Side-chain swaps in a nanobody against a putative phosphoserine phosphatase

The target is putative phosphoserine phosphatase 2 from Acidobacteriota.

Target sequence: MTPLFLLRHGPTSASASGAPLGRLDLSVNADGQAAWPSVKAYLQQLGIQRVLTSELQRARVHALDLGLPCLVLKDLGEQAFGEWEGLPWDQVPGAETYFQNPVLGTPPGGESFARCASRALLAVQGALDGEQSTLVLAHGGPLRAILAHFLGLGLERALDLAWQPFGLTKLEVFGPNRAVLRYHNLPLA

Starting nanobody, numbered sequentially along the chain: DVQLVESGGGLVQAGGSLGLSCAASGTISDYNIMGWYRQAPGKQREMVATSETNGSTGYADSAKGRFTISRDNAKNTVYLQMNSLKPEDTAVYYCNYDSFDRNLKITAYWGQGTQVTVSS

Predicted starting complex, target first:
């Protein structure tokens, strides 16, 4: 079995409102930066050999700070929300309709969660070697898709997975779509 | 199971154009995503363009304004028109088909790839 760790990036200035950020390149907020040394110290005890992350700074900066071999993958970026990015959900036109079908619904200028999941799975499957203990430090959308894939869940159930900033999930991978879930959403901060 | 038949590709001079096509057959899901990915030697496979059954499309930044993906749902066929080709577009281009079952669980299928070579 090969350990696979999934970590959601730290909180941003939009974390309290829950506004969809998508491709907006916000950094981790002051609270998240203050928590990072303790999160980092915990991660360093896990025997992680390499890191996969996205190009977005709220994931990439801390992933690089671990000092391990690190691959930055564009397709691990958060679901693009297009014209909705940065708007609190109560200000988004058509939010109620979107939430009736959140897997296939497509924000204007953005992408569906289904499309986000498709590209995130391709990126992870192409990068995992089946031998090295790996951390994926990324975003709620891609991480839910990855976890659902290894547990054989469909994407509607993927959206039911609660995941807080700096929440850590551990899988033990047996094959390209098979793993044992050891824990989910362990709060590191 | 899904089978993918790719056609097109070849050698073209910089500034030229090529068209690719990919036909899917077999067990076709009601919702699916078809698209084109490419891989240059020593690089990761990267998305070029995608088309969802509902007509939504996506493009890599490198493809925007030069490439156009289109889709014929009746034939389960996707097309990539590549214009203003540059030497950095040289790669093997792979057709991708993502099947979604009734629970929206993904199964990916890939074509064998077709070489596109752009000479300066």
């Amino acid at each position: 079995m090969t350990p696979l760790f999934l970590l959601r990036h730290g909180p941003t200035s939009a974390s309290a409102s829950g506004a969809p950020l998508g491709r907006l390149d916000l950094s981790v907020n002051a609270d998240g930066q203050a928590a990072w040394p303790s999160v980092k110290a915990y991660l360093q005890q896990l025997g992680i050999q390499r890191v996969l992350t996205s190009e977005l700074q709220r994931a990439r900066v801390h992933a690089l700070d671990l000092g391990l071999p690190c691959l930055v993958l564009k397709d691990l970026g958060e679901q693009a929300f297009g014209e909705w990015e940065g708007l609190p959900w109560d200000q988004v036109p058509g939010a109620e309709t979107y939430f009736q079908n959140p897997v296939l619904g497509t924000p204007p200028g953005g992408e569906s969660f289904a499309r986000c999941a498709s590209r995130a799975l391709l990126a992870v499957q192409g990068a995992l070697d089946g031998e090295q203990s790996t951390l994926v430090l990324a975003h709620g959308g891609p991480l839910r898709a990855i976890l659902a894939h290894f547990l054989g869940l469909g994407l509607e159930r993927a959206l039911d997975l609660a995941w807080q900033p700096f929440g850590l999930t551990k899988l033990e991978v047996f094959g390209p779509n098979r793993a044992v879930l050891r824990y989910h959403n362990l709060p590191l901060a | 199971d899904v089978q993918l038949v790719e056609s097109g590709g070849g050698l073209v001079q910089a500034g030229g154009s090529l068209g690719l096509s990919c036909a899917a057959s077999g067990t076709i899901s009601d919702y699916n995503i078809m698209g084109w990915y490419r891989q240059a030697p020593g690089k990761q496979r990267e998305m070029v363009a995608t088309s969802e059954t509902n007509g939504s499309t996506g493009y890599a930044d490198s493809a925007k304004g030069r490439f156009t993906i289109s889709r014929d749902n009746a034939k389960n066929t996707v097309y990539l028109q590549m214009n203003s080709l540059k030497p950095e577009d040289t790669a093997v281009y792979y057709c991708n088909y993502d099947s979604f079952d009734r629970n929206l669980k993904i199964t990916a299928y890939w074509g064998q790839g077709t070489q596109v070579t752009v000479s300066s």

Nothing here is measured in a lab: all structures are computed, and every effect is judged from a predicted interface.

Does making E52Q and L104F together reduce the binder's predicted affinity relative to the starting design, our initial reference? Yes, affinity seems to fall sharply. In the reference, E52 in CDR2 hydrogen bonds to target S112, while binder L104 in CDR3 rests against target V103 and forms a backbone-to-backbone hydrogen bond with target L155. The mutant has no reliable modelled pose. One swap removes a charge and the other adds a rigid ring, but because they come together, neither can be singled out as the cause.

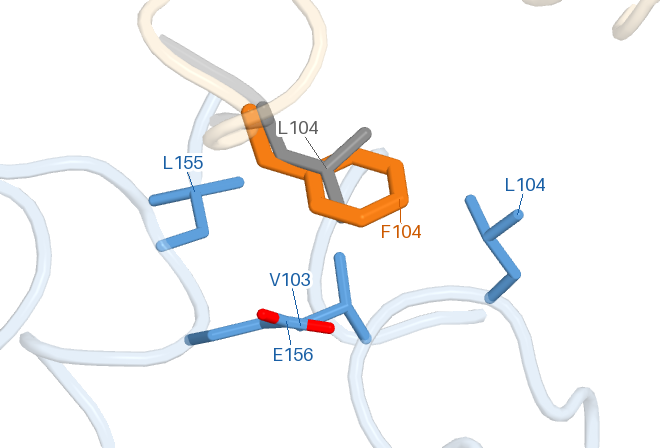
The L104F swap near target V103, L104, L155 and E156, with the old side chain gray, the new one orange and target residues blue. Each close-up shows one of several predicted models, with close polar atoms joined by dashes; a bond that most other predictions lack is treated as absent in the text.

Should L104V be considered a gain-of-binding mutant? No, it is predicted to lose a great deal of binding, and it cannot be placed on the target with confidence. Valine is hydrophobic like leucine, but it is shorter and branches right beside the backbone. It may fail to reach target V103, or it may disturb the stretch of CDR3 that pairs with target L155.

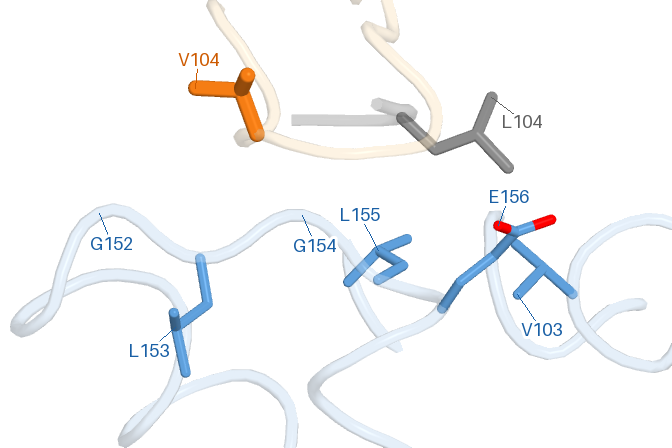
L104V laid onto the earlier design's pose, near target V103 and G152 through E156.

Is the F100W mutant a stronger binder? No, it is predicted to be far weaker. F100 in CDR3 sits against target A114 and L155, a nonpolar surface well suited to a phenyl ring. With tryptophan, no dependable pose emerges. A reasonable inference is that the larger double ring does not fit the space.

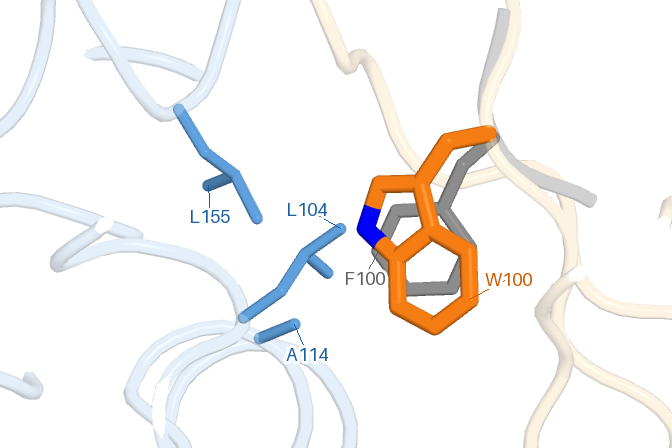
The F100W swap beside target L104, A114 and L155.

Does I33V reduce the binder's affinity for the target? Yes, modelled affinity drops steeply. I33 in CDR1 leans on target R115, whose long side chain offers a hydrocarbon stem as well as a charged tip. Valine is only one carbon smaller, yet the mutant's position on the target becomes uncertain. That carbon may be needed to fill the space beside the arginine.

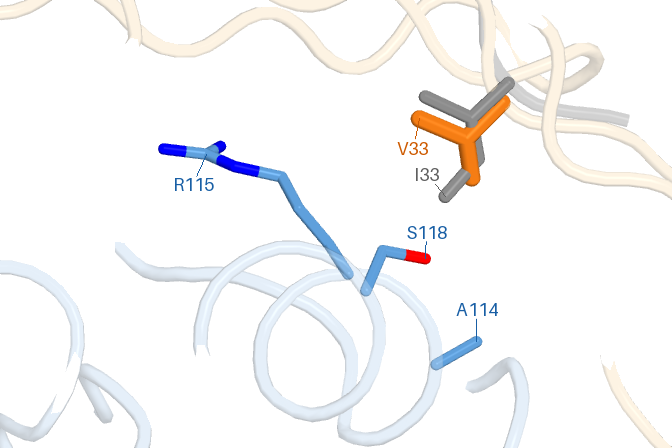
The I33V swap beside target A114, R115 and S118.

Should the mutant carrying both G58A and A108P be considered a gain of binding? Yes, it is predicted to gain binding. Neither G58 in CDR2 nor A108 in CDR3 has a steady target contact beforehand. Afterward, A58 just grazes target R115, and P108 still has no consistent partner. So small a change in contacts explains little. Both swaps restrict backbone motion and might steady the binding shape, but their contributions cannot be separated. Both are carried forward in the new reference.

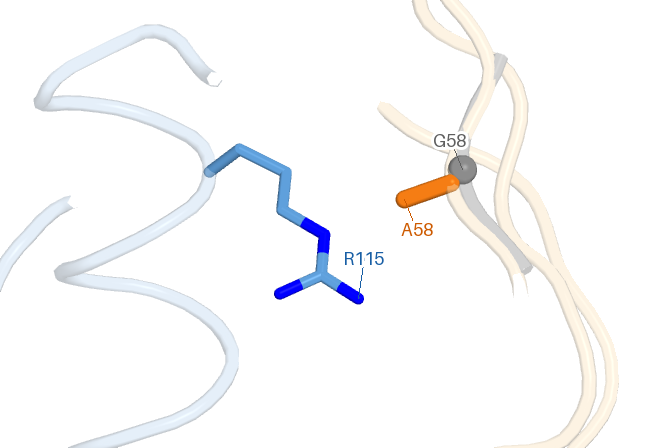
The G58A swap beside target R115.

Is the S56N mutant a stronger binder? No, it is expected to bind about as well. S56 in CDR2 only brushes target T106, whereas the longer asparagine makes a hydrogen bond to it. A hydrogen bond at an exposed edge often just replaces one with water, which may be why this one brings no clear benefit. The reference keeps serine.

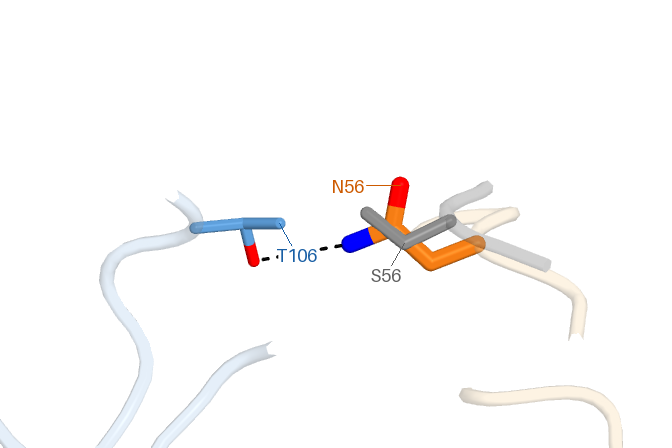
The S56N swap beside target T106.

Does F100W reduce affinity when the binder already carries A58 and P108? Yes, predicted affinity again falls sharply. The reference holds F100 against target A114 and L155, while the tryptophan mutant once more lacks a trustworthy pose. Seeing this in both backgrounds supports the idea of a local misfit at position 100.

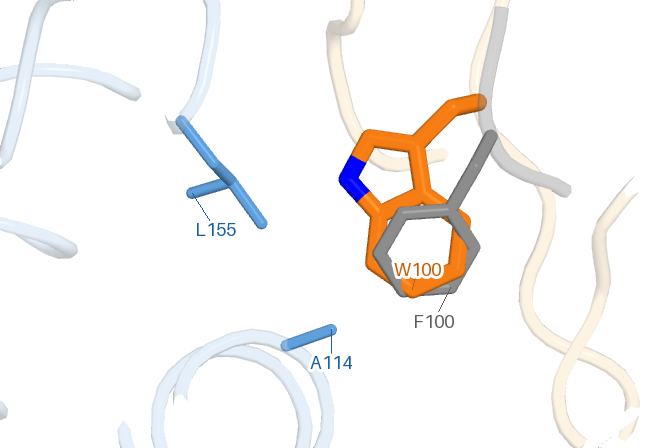
The F100W swap beside target A114 and L155.

Should I106V be considered a gain-of-binding mutant? No, it loses binding in the prediction. I106 in CDR3 fills a hydrophobic patch formed by target A117, L121 and L155. Valine keeps the leucines but no longer reaches A117, and the backbone hydrogen bond between binder N103 and target L155 disappears. Framework Q44 picks up a contact with target L71, which does not make up the loss. The full isoleucine seems to help seat the loop.

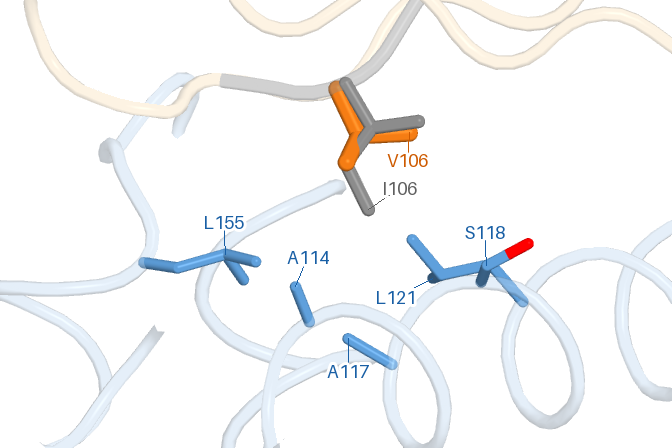
The I106V swap among target A114, A117, S118, L121 and L155.

Is the F100L mutant a stronger binder? No, it is modelled as much weaker. Leucine gives up the ring's close fit against target A114 and L155, and only skims target L104 and A114. Elsewhere, binder Y31 loses target A114 and binder K105 loses target G152, although binder I33 gains A114 and binder S56 hydrogen bonds to target T106. These scattered changes suggest that the binder shifts when the ring is gone. Hydrophobicity alone is apparently not enough here.

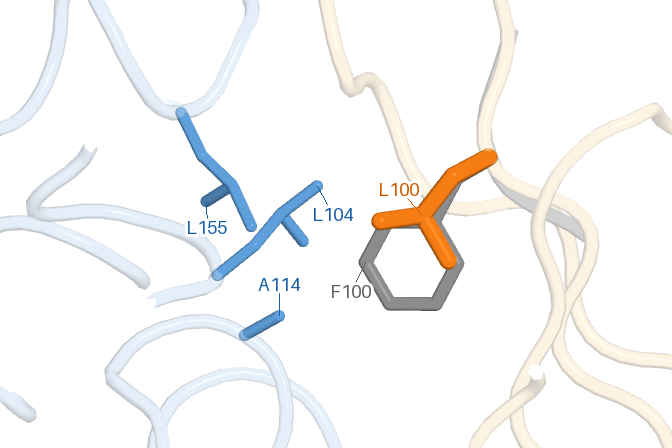
The F100L swap beside target L104, A114 and L155.

Does F100Y reduce the binder's affinity for the target? Yes, computed affinity decreases, though less than with tryptophan or leucine. Tyrosine keeps the ring against target A114 and L155 and even adds a hydrogen bond to the backbone of A114, so the contacts alone do not explain the decline. Burying a hydroxyl may cost more than the bond repays. Together, the swaps at this position suggest a snug, nonpolar site shaped for phenylalanine.

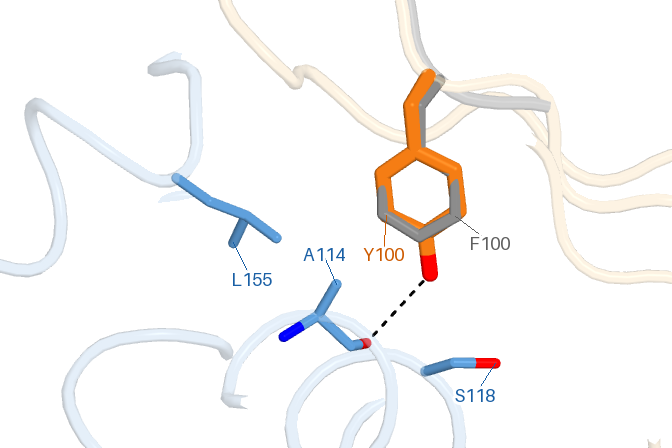
The F100Y swap beside target A114, S118 and L155.

Should I33L be considered a gain-of-binding mutant? No, it is predicted to lose binding. Leucine lies against target R115 just as isoleucine does, so the loss is not evident from the contacts. The two residues are the same size but branch at different points. Since the smaller valine also fares poorly, this position probably depends on both the length and the shape of isoleucine.

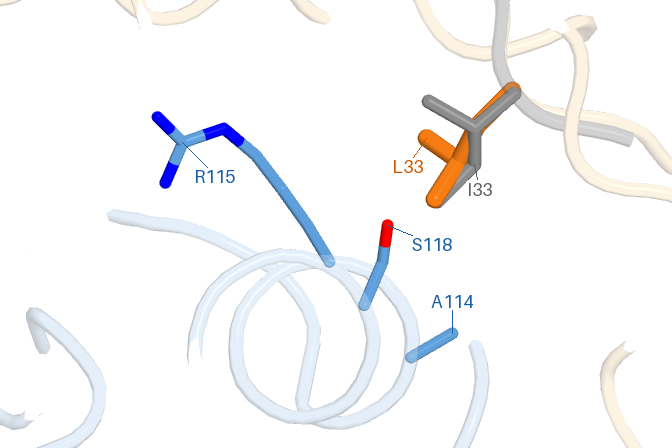
The I33L swap beside target A114, R115 and S118.

Is the I106R mutant a stronger binder? No, it is expected to be weaker. Arginine touches target S118 and L121 but abandons A117 and L155, and binder N103 again loses its backbone hydrogen bond to L155. A long, charged side chain is a poor match for this greasy patch. Valine costs the same hydrogen bond, which suggests that good packing at binder position 106 helps hold the nearby backbone against the target.

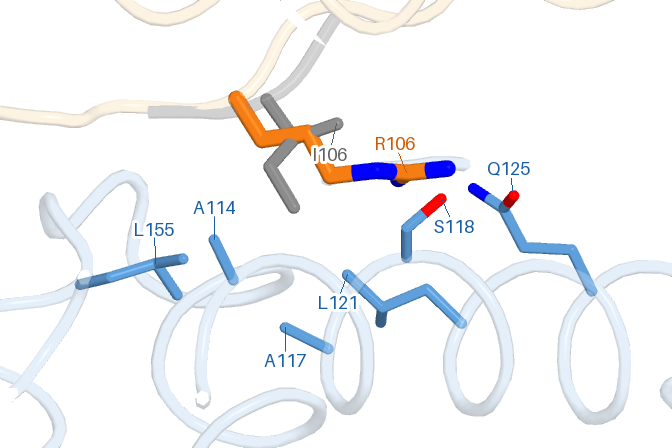
The I106R swap among target A114, A117, S118, L121, Q125 and L155.

Does N54L reduce the binder's affinity for the target? Yes, predicted affinity drops a long way. N54 in CDR2 makes only glancing contact with target L104 and T106. Leucine has no steady target contact at all, while binder Q44 gains one with target L71. Losing such light contacts hardly accounts for so large an effect. Asparagine often supports tight turns, so the swap may distort CDR2 itself.

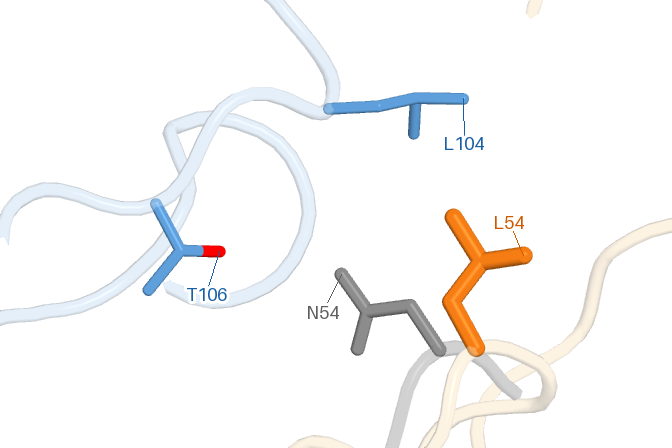
The N54L swap beside target L104 and T106.

Should L104Y be considered a gain-of-binding mutant? Yes, it gains binding in the prediction. Binder L104 packs only against target V103, whereas tyrosine spreads across target V103, L104, L155 and E156 and keeps the backbone hydrogen bond with L155. Its broad ring seems to bridge a target loop and a neighboring helix, with a hydroxyl that can tolerate a partly polar edge. The earlier phenylalanine came paired with E52Q, so it cannot show whether that hydroxyl is essential. Y104 joins the reference.

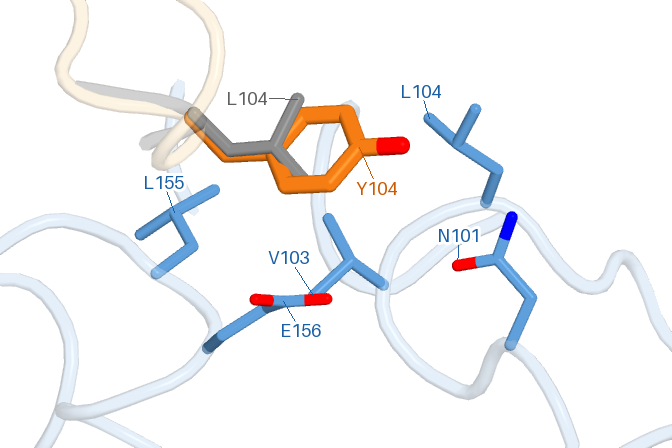
The L104Y swap among target N101, V103, L104, L155 and E156.

Is S56N a stronger binder with Y104 in place? No, it is again predicted to bind about as well. Where serine scarcely meets target T106, asparagine now both hydrogen bonds to it and packs against it. Even this fuller contact makes no clear difference, suggesting that position 56 contributes little with either residue. Serine stays.

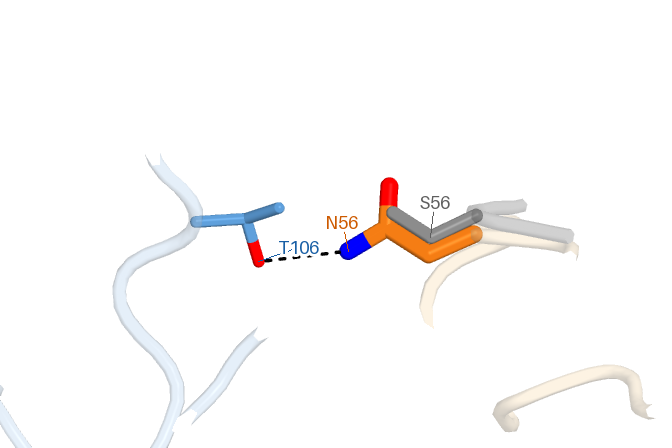
The S56N swap next to target T106.

Does Y104R reduce the binder's affinity for the target? Yes, modelled affinity decreases greatly. Arginine still touches target V103, L104 and L155, but both the contact with E156 and the backbone hydrogen bond with L155 are lost. A positive charge near a glutamate might look attractive, yet no salt bridge appears. The flexible, charged chain probably covers this largely hydrophobic surface poorly and lets the backbone slip.

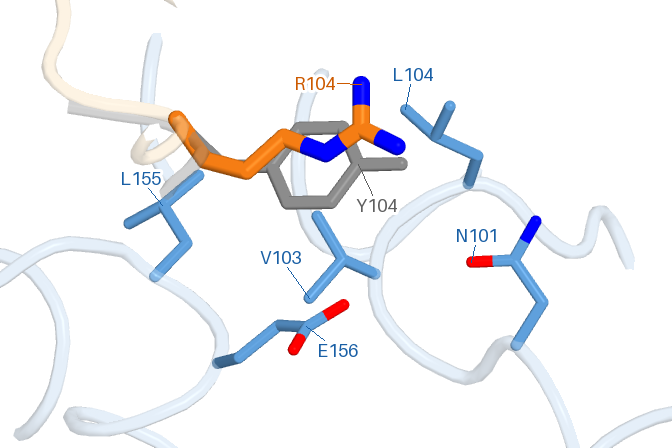
The Y104R swap among target N101, V103, L104, L155 and E156.

Should D98A be considered a gain-of-binding mutant? Yes, it is predicted to gain binding. D98 in CDR3 hydrogen bonds to target S118, and alanine gives up that bond, keeping only a faint touch. However, binder I106 now packs against S118 too, and binder P108 settles onto target L122. Burying a charged aspartate is costly, and replacing it with a small nonpolar residue may let CDR3 close more tightly on the helix. A98 is carried forward.

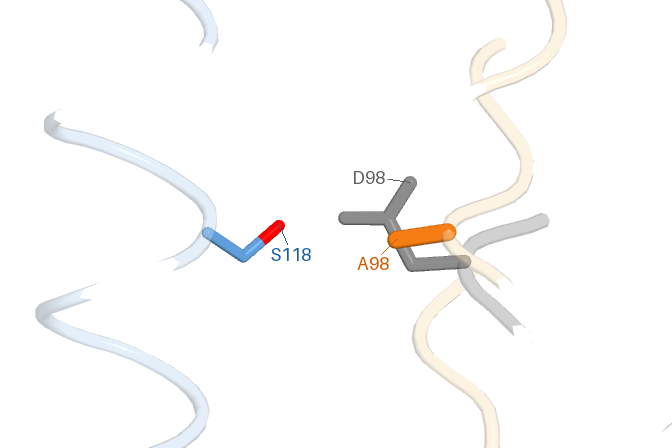
The D98A swap beside target S118.

The best design overall carries G58A, D98A, L104Y and A108P. It is predicted to bind far better than the starting nanobody, with a confidently modelled interface.

Final sequence: DVQLVESGGGLVQAGGSLGLSCAASGTISDYNIMGWYRQAPGKQREMVATSETNGSTAYADSAKGRFTISRDNAKNTVYLQMNSLKPEDTAVYYCNYASFDRNYKITPYWGQGTQVTVSS

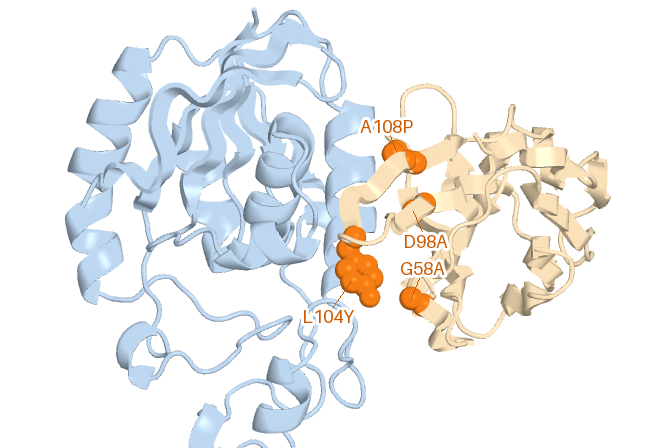
The whole final complex, with the target pale blue, the binder pale orange and the side chains that differ from the start as orange spheres.

For this target, the predictions favor a binder whose CDR3 lays closely fitted nonpolar side chains over the helical surface from target A114 to L122 and over nearby L155. Binder position 100 does best with phenylalanine against target A114 and L155, and position 106 with isoleucine against target A117, S118, L121 and L155. Position 104 favors tyrosine, spanning target V103, L104, L155 and E156, and position 98 favors a small, uncharged alanine over aspartate. The backbone hydrogen bonds from binder N103 and Y104 to target L155 look worth preserving, since each mutant seen to lose one is predicted to be weaker.

Around that core, the favored design surrounds target R115 with binder I33, E52, A58 and a hydrogen bond from T50, while E52 also bonds to target S112. Binder Y37, N96, P108 and W110 cover target L122, and binder Y31 rests on target L104 and A114. Of these, only I33 is tested alone, and A58 and P108 are supported only as a pair.

The predictions argue against shortening the side chains at binder positions 33, 104 and 106, placing arginine at 104 or 106, and replacing N54 with leucine. They also disfavor close relatives of F100 and I33. An extra hydrogen bond, as with N56 or Y100, brings no predicted gain here, so close shape matching appears to matter more than added polar contacts.